Client: The target is an ArsR family transcriptional regulator from Microbulbifer: MEAIQLYKHLGEETRLRILLLIAAEDELCVCELTAATGESQPKISRHLGLLRQAGLLEDERRGKWVFYRIGRDVDAWAWEILATTLKSNPDCLAQDQKRLAAMGSRPKRMRHCSA

The starting antibody Fv is: VH: EVQLQQSGPELVKPGASVKMSCKASGYTFTSRSVNWVKQSHGKSLEWIGRIFLDNGVTFYNQKFKGKATLTVDKSSRTAHMELRSLTSADSALYFCVRKLTGDEVPTEYWGQGTTVTVSS VL: DILLTQSPAILSVSPGERVSFSCRASQSIYYNLHWYQQRTNGSPRLVIKYADTLESGIPSRFSGSGSGTDFTLSINSVESEDIADYYCQQGDLASYTFGGGTKLEIK

Predicted structure:
């Protein structure tokens, strides 16, 4: 991926938060991301599509659920940018991570998402 | 059930190296990264580093750069940690830790630990 | 780097008493503070995540509070099974630190 294309994605607040949340949590589904960010599901789904098309995310279907992870071909320098952002900006995801944790563990989260 | 199986205890001489392993069982919901943590004689826990199993991307605690090397065997999904130039300060219990990304389980698992004893 | 300071080093209480563990961060970490329990000869296990969220399978007598720099883990009625070392931890992707721990003893 060209550096300018990565920075265009990171310069959009919703995509930045999605990438940081997934990097920190290893993987997340759409429902978890909507709860964490407080954004609408259509908006989150659109940004996930853009990130997947760019190769920054990859998805995996497990039953009726689709999980997103940082793409396997994402370079080490891109990972370092995400890590530095989290370390230097602890407020960036403060509310997002709190909302995600409030959903509980995965068994409880998935029940909420199925409703 | 997801379990982290760590290699057995090591008794080694000063100056030697040791390599330990961490392998997950429980196929469907295994996390994509492994963290390593040192615990010296019931003292504070120290994070050593994190490695991603798919691509080998690593992050190290600066204190352990040059001491620890994290690697992955992608085919077996086994994480390894090598400690070099061992001294008595390296005698400790070493845990691997993985976040769980599936159903019906806690959000992370800790292995049983690998004891390293450095003696002359 | 962020320093976590736990105090006191040892808490001695009678069964049924309320106990509180303190963790102080050297700079604001907002809610990014987690608590672990480690029984003798056991591996650490997560008790509280993100300051105040109880982990699945942990008894409801455990609770957490705080934000920013000052955090507290509480057990509202200590039981003998709660004898353990307790650690606070912060970090997300590539930088994790632990507090020095507090040992809980029963008188």
């Amino acid at each position: 991926m060209e550096a300018i294309q990565l920075y265009k994605h990171l310069g959009e607040e919703t995509r930045l938060r999605i990438l940081l949340l997934i990097a920190a949590e290893d993987e997340l589904c759409v429902c978890e991301l909507t709860a964490a960010t407080g954004e609408s599901q259509p908006k989150i789904s659109r940004h996930l599509g853009l990130l997947r098309q760019a190769g920054l995310l990859e998805d995996e279907r497990r039953g009726k659920w689709v999980f997103y992870r940082i793409g396997r071909d994402v370079d080490a320098w891109a990972w370092e940018i995400l890590a530095t952002t989290l370390k230097s900006n602890p407020d960036c995801l403060a509310q997002d991570q709190k909302r995600l944790a409030a959903m509980g563990s995965r068994p409880k989260r998935m029940r909420h998402c199925s409703a | 059930e997801v379990q982290l199986q760590q290699s057995g205890p090591e008794l080694v001489k000063p100056g030697a190296s040791v390599k330990m392993s961490c392998k997950a069982s429980g196929y469907t919901f295994t996390s994509r990264s492994v963290n390593w943590v040192k615990q010296s004689h019931g003292k504070s826990l120290e994070w050593i580093g994190r490695i991603f199993l798919d691509n080998g991307v690593t992050f190290y605690n600066q204190k352990f750069k040059g001491k620890a090397t994290l690697t992955v065997d992608k085919s077996s999904r086994t994480a390894h940690m090598e400690l070099r130039s061992l001294t008595s300060a390296d005698s400790a219990l070493y845990f691997c830790v993985r976040k769980l990304t599936g159903d019906e389980v806690p959000t992370e698992y800790w292995g049983q630990g690998t004891t390293v004893t450095v003696s002359s | 780097d962020i320093l976590l300071t736990q105090s006191p080093a040892i808490l001695s209480v009678s069964p049924g008493e309320r106990v509180s563990f303190s963790c102080r961060a050297s700079q604001s970490i907002y809610y990014n503070l987690h608590w672990y329990q480690q029984r003798t000869n056991g591996s650490p296990r997560l008790v509280i995540k993100y300051a105040d969220t109880l982990e699945s399978g942990i008894p409801s007598r455990f609770s957490g509070s705080g934000s920013g720099t000052d955090f507290t883990l509480s057990i509202n009625s200590v039981e003998s099974e709660d004898i353990a070392d307790y650690y606070c931890q912060q970090g997300d992707l590539a930088s994790y630190t632990f507090g020095g721990g507090t040992k809980l003893e029963i008188k």

Where do they meet?

Consultant: Every structure and outcome here comes from computer prediction rather than measurement, and real binding may differ. H: and L: mark the binder's heavy and light chains, numbered sequentially, and unprefixed residues are the target's. The binder starts on a helical surface with hydrophobic residues at Ala23, Trp79, Leu82, Ala83 and Leu86. It also reaches acidic Glu25 and Asp26, basic Arg69, and the stretch from Pro90 to Ala101.

Client: What is the expected effect of H:Pro106 to Asn with L:Asp92 to Thr?

Consultant: They are expected to enhance binding, and both enter the parent sequence. H:Asn106 lies against Arg106, where proline had no steady contact. L:Thr92 trades the aspartate's hydrogen bond to Gln97 for packing on Ala24. Nearby, the H:Gly102 backbone bonds to Arg106 and H:Asp103 reaches Phe67. Losing proline may let this loop settle closer, but either mutation could be responsible.

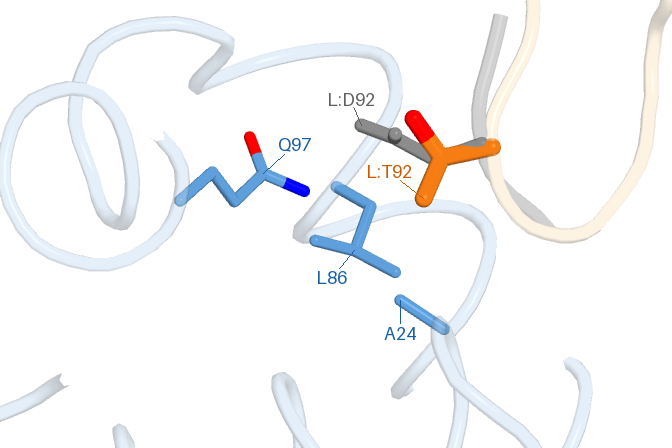
L:Asp92 to Thr near Ala24, Leu86 and Gln97, with the old side chain gray, the new one orange and target residues blue. Only one of the repeated predictions is pictured each time, with dashes for its possible hydrogen bonds; only those that persist from model to model count as bonds in the text.

Client: Do L:Tyr50 to Arg, L:Thr53 to Ala and L:Leu93 to Pro improve binding?

Consultant: No, predicted binding is much worse, so none is kept. L:Arg50 forms a salt bridge with Glu25, which tyrosine hydrogen-bonded, but gives up the packing on Gln97. L:Ala53 loses Ala101. L:Leu93 nestled among Ala23, Trp79, Leu82, Ala83 and Leu86, whereas proline reaches only Ala24 and Leu86. The salt bridge probably cannot repay so much lost packing.

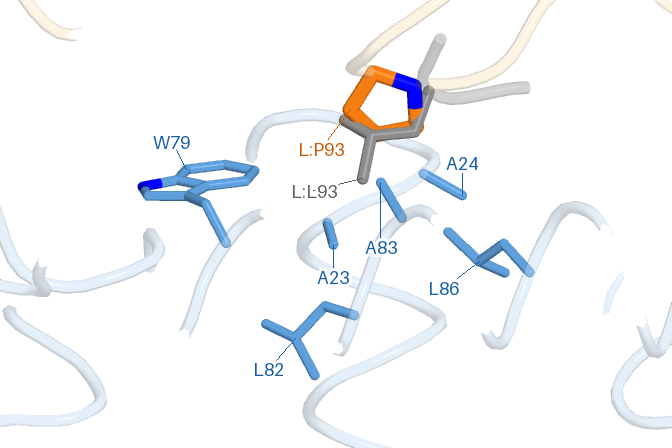
L:Leu93 to Pro among Ala23, Ala24, Trp79, Leu82, Ala83 and Leu86.

Client: Would H:Arg32 to Gly, H:Val57 to Tyr and L:Tyr30 to Ser leave it binding any differently from the parent sequence?

Consultant: Yes, more strongly in the prediction, and all three carry forward. Glycine removes a positive charge beside Arg69, plausibly relieving repulsion, while H:Ser31 now meets Arg69 and H:Ser33 hydrogen-bonds to Asp26. H:Tyr57 keeps valine's packing on Ala76 and Trp79 and adds a hydrogen bond to Glu80. L:Ser30 loses Ala94 but stays against Pro90 and Asp91, bonding to the latter. The credit cannot be divided from this design.

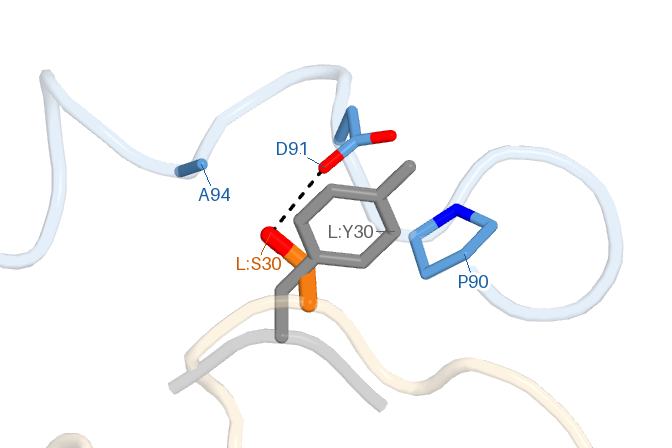
L:Tyr30 to Ser beside Pro90, Asp91 and Ala94.

Client: What should I expect from H:Asp54 to Lys, L:Ser28 to Val and L:Ser30 to Thr?

Consultant: Greatly diminished binding is expected, in a different pose, and the parent sequence stands. H:Asp54 had a salt bridge with Arg69, whereas lysine pairs with Asp73. L:Thr30 sits by Glu25 and Ala101 instead of Pro90 and Asp91, and L:Val28 loses a faint contact with Pro90. Reversing the charge facing Arg69 may be what displaces the binder.

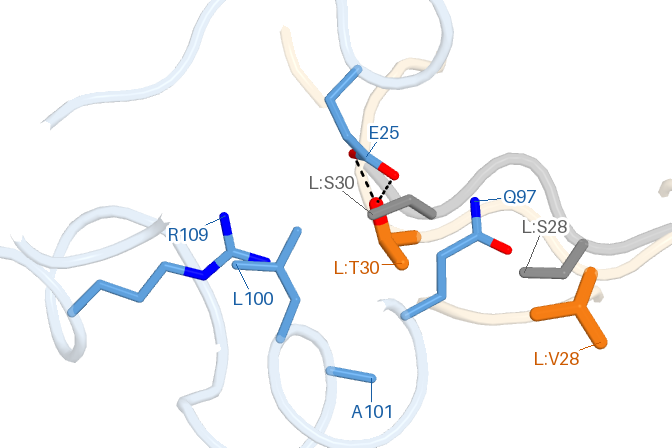
L:Ser30 to Thr and L:Ser28 to Val, with the old binder laid onto the new pose near Glu25, Gln97 and Ala101.

Client: Is binding improved by H:Tyr27 to His, H:Phe52 to Asp and L:Leu93 to Pro?

Consultant: No, it is predicted to be far worse, with no reliable placement of the binder, so they are dropped. H:Tyr27 had no steady contact, but H:Phe52 lay on Trp79 and L:Leu93 on the hydrophobic patch beside it. A carboxylate and a short proline ring are probably poor replacements on that greasy surface.

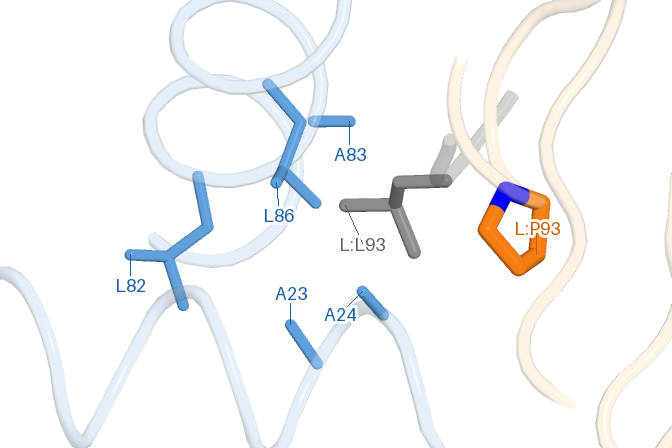
L:Leu93 to Pro with Ala23, Ala24, Leu82, Ala83 and Leu86.

Client: Would H:Tyr57 to Phe alone change how it binds?

Consultant: No, predicted binding is essentially the same, and tyrosine stays. Phenylalanine loses the hydrogen bond to Glu80 but still covers Ala76 and Trp79, while H:Phe59 picks up contact with Glu80. This suggests the hydroxyl adds little.

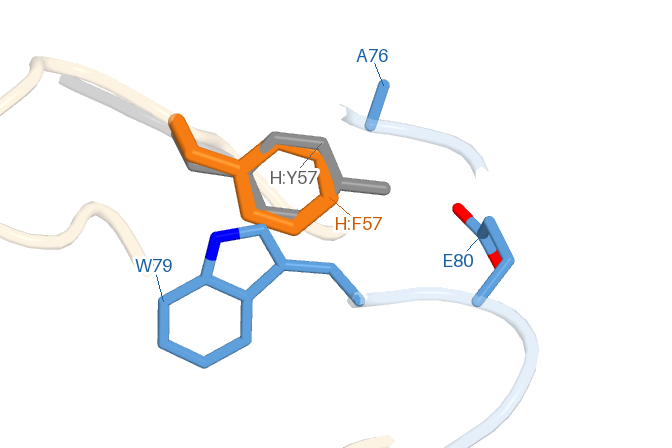
H:Tyr57 to Phe beside Ala76, Trp79 and Glu80.

Client: How are H:Thr28 to Leu and L:Ser95 to Pro expected to affect binding?

Consultant: They are expected to diminish it sharply, and neither is kept. The modelled complex has no dependable arrangement. The old contacts don't explain this, since H:Thr28 had no steady partner and L:Ser95 only grazed Lys87. Proline restricts the backbone and might distort the loop carrying L:Leu93.

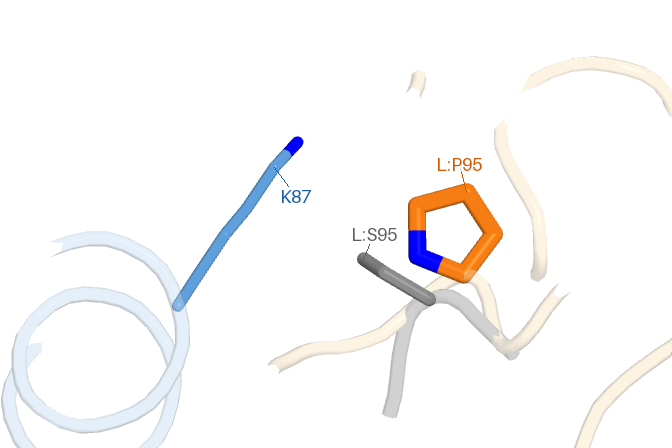
L:Ser95 to Pro near Lys87, with the variant laid onto the earlier design's pose.

Client: Does H:Phe52 to Arg improve binding?

Consultant: No, it makes predicted binding worse, so phenylalanine remains. Arginine still lies on Trp79 and adds a hydrogen bond to the Ile70 backbone. However, H:Asp54 stops packing on Arg69, and the bonds from L:Asn32 to the Pro90 backbone and L:Tyr50 to Gln97 disappear. A neutral aromatic ring seems to suit this spot better than a long, charged side chain.

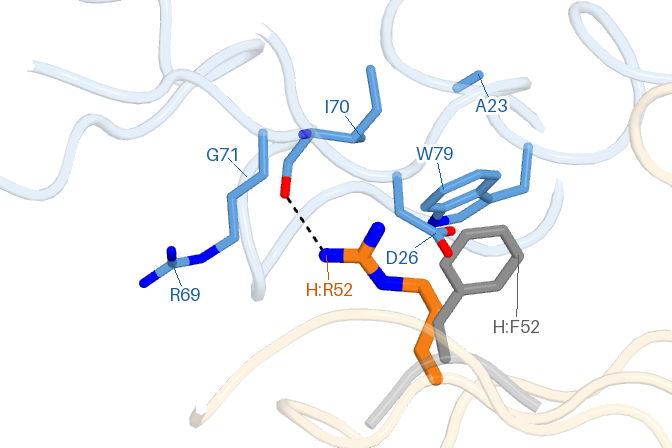
H:Phe52 to Arg among Asp26, Arg69, Ile70 and Trp79.

Client: With H:Ser31 to Asp and H:Ser33 to Tyr, would it bind any differently?

Consultant: Yes, far more weakly by prediction, and both serines stay. Despite its opposite charge, H:Asp31 only brushes Arg69, which serine packed against. H:Tyr33 rests on Asp26 without the hydrogen bonds from serine's side chain and backbone. H:Arg50 also loses its Asp26 salt bridge and its bond to the Ala24 backbone. The bulky ring may crowd this polar network.

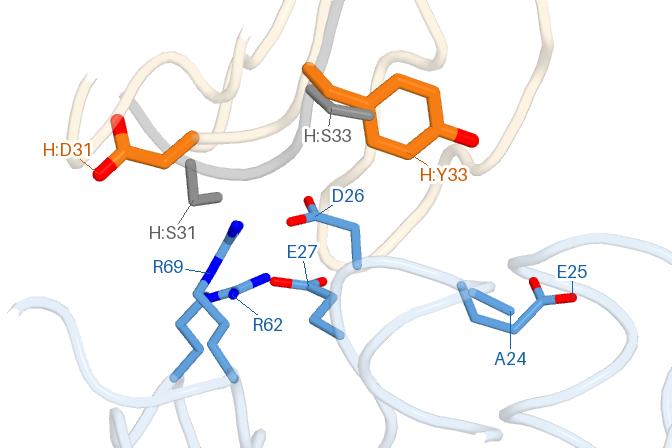
H:Ser31 to Asp and H:Ser33 to Tyr around Ala24, Asp26, Arg62 and Arg69.

Client: What is the expected effect of H:Arg50 to Leu with L:Leu93 to Asp?

Consultant: Binding is expected to fall steeply, with no trustworthy pose, so the parent sequence is unchanged. Leucine cannot supply arginine's salt bridge to Asp26 or its bond to the Ala24 backbone. Aspartate puts a charge where leucine met Ala23, Leu82, Ala83 and Leu86. Either mismatch might be enough.

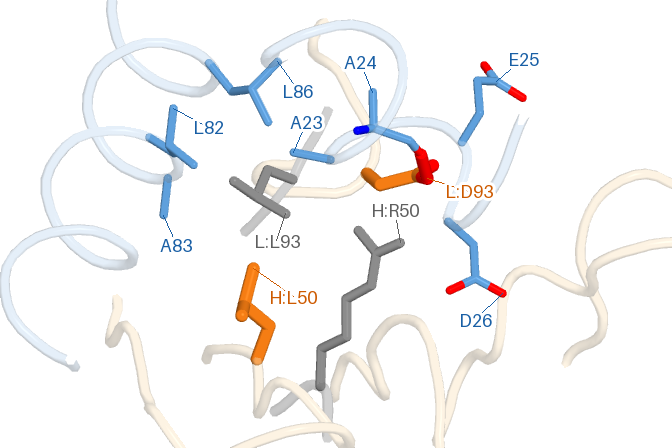
L:Leu93 to Asp and H:Arg50 to Leu with Ala23, Ala24, Asp26, Leu82, Ala83 and Leu86.

Client: Do H:Phe59 to Arg, H:Gly102 to Val and L:Ser95 to Thr improve binding?

Consultant: No, the prediction is much worse, and none carries forward. H:Arg59 keeps Trp79 but loses Ala83, and L:Thr95 no longer grazes Lys87. Glycine skimmed Arg106 and Pro107, whereas H:Val102 packs on Trp65, Phe67 and Met110. The binder shifts, though, and H:Ser33 loses its bonds to Asp26. The new hydrophobic contacts apparently cannot compensate.

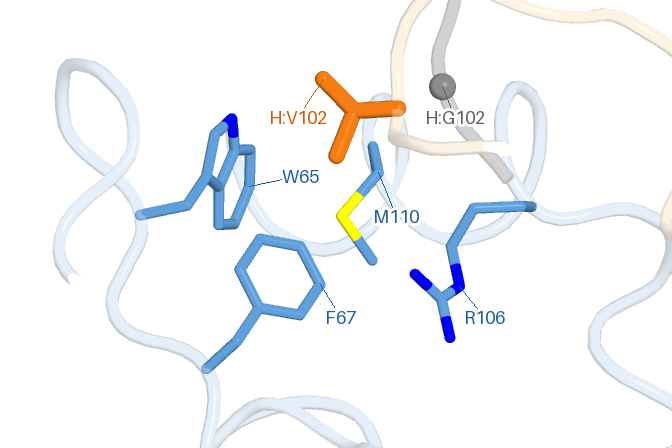
H:Gly102 to Val near Trp65, Phe67, Arg106 and Met110.

Client: Would H:Phe59 to Pro bind any differently from the parent sequence?

Consultant: Yes, it is predicted to bind more weakly and is set aside. The phenyl ring covered Trp79 and Ala83, while proline makes no steady contact. H:Asn55 now meets Trp79, but H:Arg50 loses its bond to Ala24. This single mutation suggests that the ring's coverage matters, although proline may also strain the backbone.

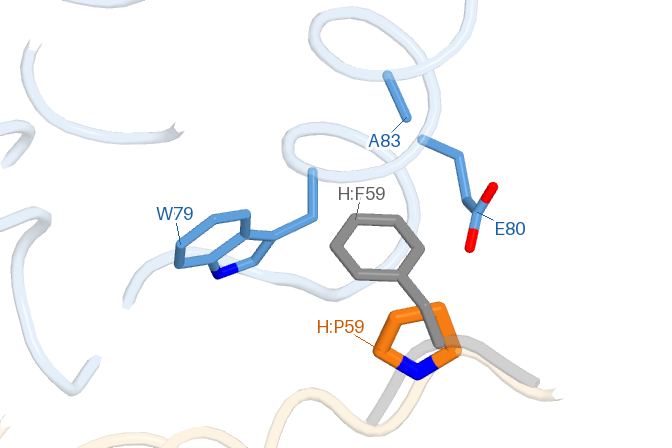
H:Phe59 to Pro beside Trp79, Glu80 and Ala83.

Client: What should H:Glu104 to Ile do to binding?

Consultant: It is expected to have essentially no effect, so glutamate stays. Both side chains only skim Pro107, and a new bond from H:Arg50 to the Ala23 backbone brings no evident benefit. In this parent sequence the position seems too peripheral for its chemistry to matter much.

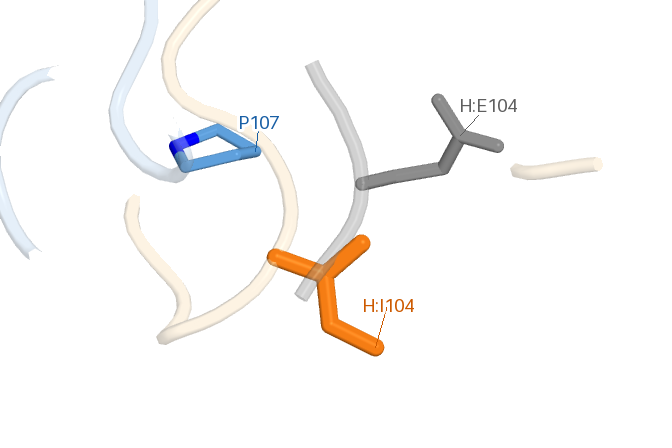
H:Glu104 to Ile near Pro107.

Client: Do H:Ser33 to Arg and L:Ser95 to Thr improve binding?

Consultant: No, predicted binding is worse, and both are dropped. L:Thr95 grazes Lys87 much as serine did. H:Arg33 replaces serine's hydrogen bonds to Asp26 with a salt bridge and bonds to the Ala23 backbone, but H:Arg50 loses its links to Asp26 and Ala24. As with tyrosine, a large residue here appears to displace H:Arg50.

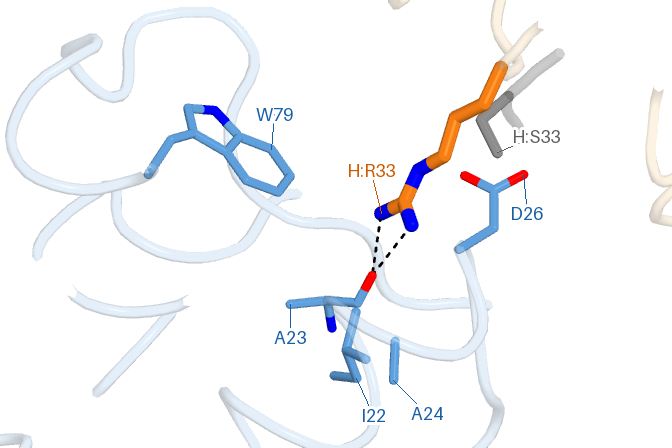
H:Ser33 to Arg among Ala23, Ala24, Asp26 and Trp79.

Client: Would H:Asn106 to His and L:Ser95 to Tyr make any difference?

Consultant: No, essentially none is predicted, and the parent sequence stands. H:Asn106 has no steady contact by now, and histidine just brushes Ser105. L:Tyr95 exchanges a glancing contact with Lys87 for a hydrogen bond to Glu80 and packing on Ala83. There is evidently room for a ring, but the added contacts bring no net gain.

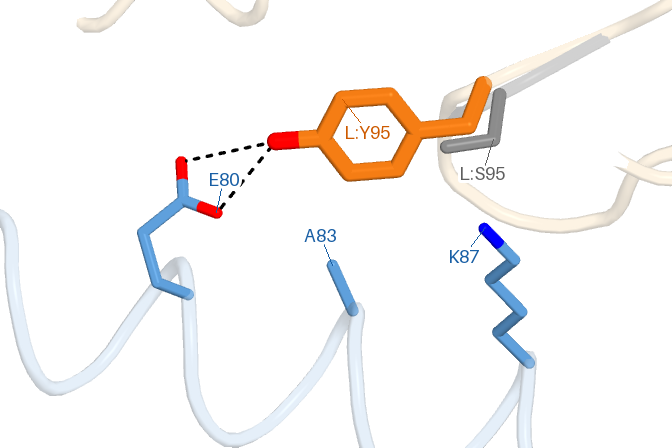
L:Ser95 to Tyr beside Glu80, Ala83 and Lys87.

Client: What is the expected effect of H:Gly102 to Asp?

Consultant: It is expected to enhance binding, and it joins the parent sequence. Its own contacts don't explain why: glycine skimmed Arg106 and Pro107, and aspartate only skims Pro107. Around it, H:Lys99 now packs on Glu25, H:Thr101 meets Arg106, and the H:Glu104 backbone bonds to Ser105. Aspartate may steady the loop, and its charge may suit this basic stretch of the target.

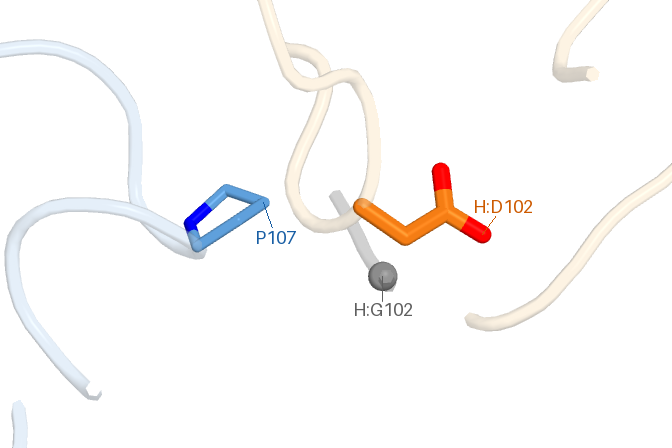
H:Gly102 to Asp near Pro107.

Client: Which design is best overall?

Consultant: That one, which carries H:Arg32 to Gly, H:Val57 to Tyr, H:Gly102 to Asp, H:Pro106 to Asn, L:Tyr30 to Ser and L:Asp92 to Thr. Its interface is confidently modelled, and it is predicted to bind far better than the starting design.

Its sequence is: VH: EVQLQQSGPELVKPGASVKMSCKASGYTFTSGSVNWVKQSHGKSLEWIGRIFLDNGYTFYNQKFKGKATLTVDKSSRTAHMELRSLTSADSALYFCVRKLTDDEVNTEYWGQGTTVTVSS VL: DILLTQSPAILSVSPGERVSFSCRASQSISYNLHWYQQRTNGSPRLVIKYADTLESGIPSRFSGSGSGTDFTLSINSVESEDIADYYCQQGTLASYTFGGGTKLEIK

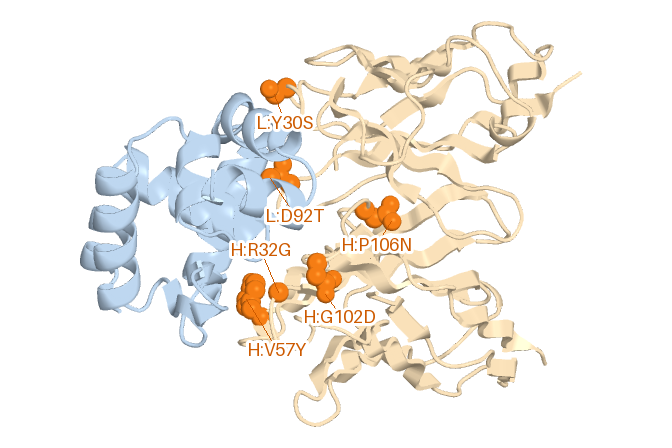
The whole final complex, with the target pale blue, the binder pale orange and side chains that differ from the start as orange spheres.

Client: So what does this target want from a binder?

Consultant: The predictions favor hydrophobic cover on the helix bearing Trp79: aromatic rings at H:52 and H:59, tyrosine or phenylalanine at H:57, and leucine at L:93 against Ala23, Leu82, Ala83 and Leu86. Beside that, they favor H:Arg50 and a small H:Ser33 holding Asp26, with H:Asp54 facing Arg69 and no competing positive charge at H:32. At the edges, the best design has L:Ser30 bonding to Asp91, L:Tyr50 bridging Glu25 and Gln97, and aspartate at H:102 near the basic stretch.

Several of these preferences are inferred from mutations made together. With that caution, the predictions argue against charges or prolines on the hydrophobic patch, proline at L:95, bulk at H:33, and any new contact that costs the existing network around Asp26.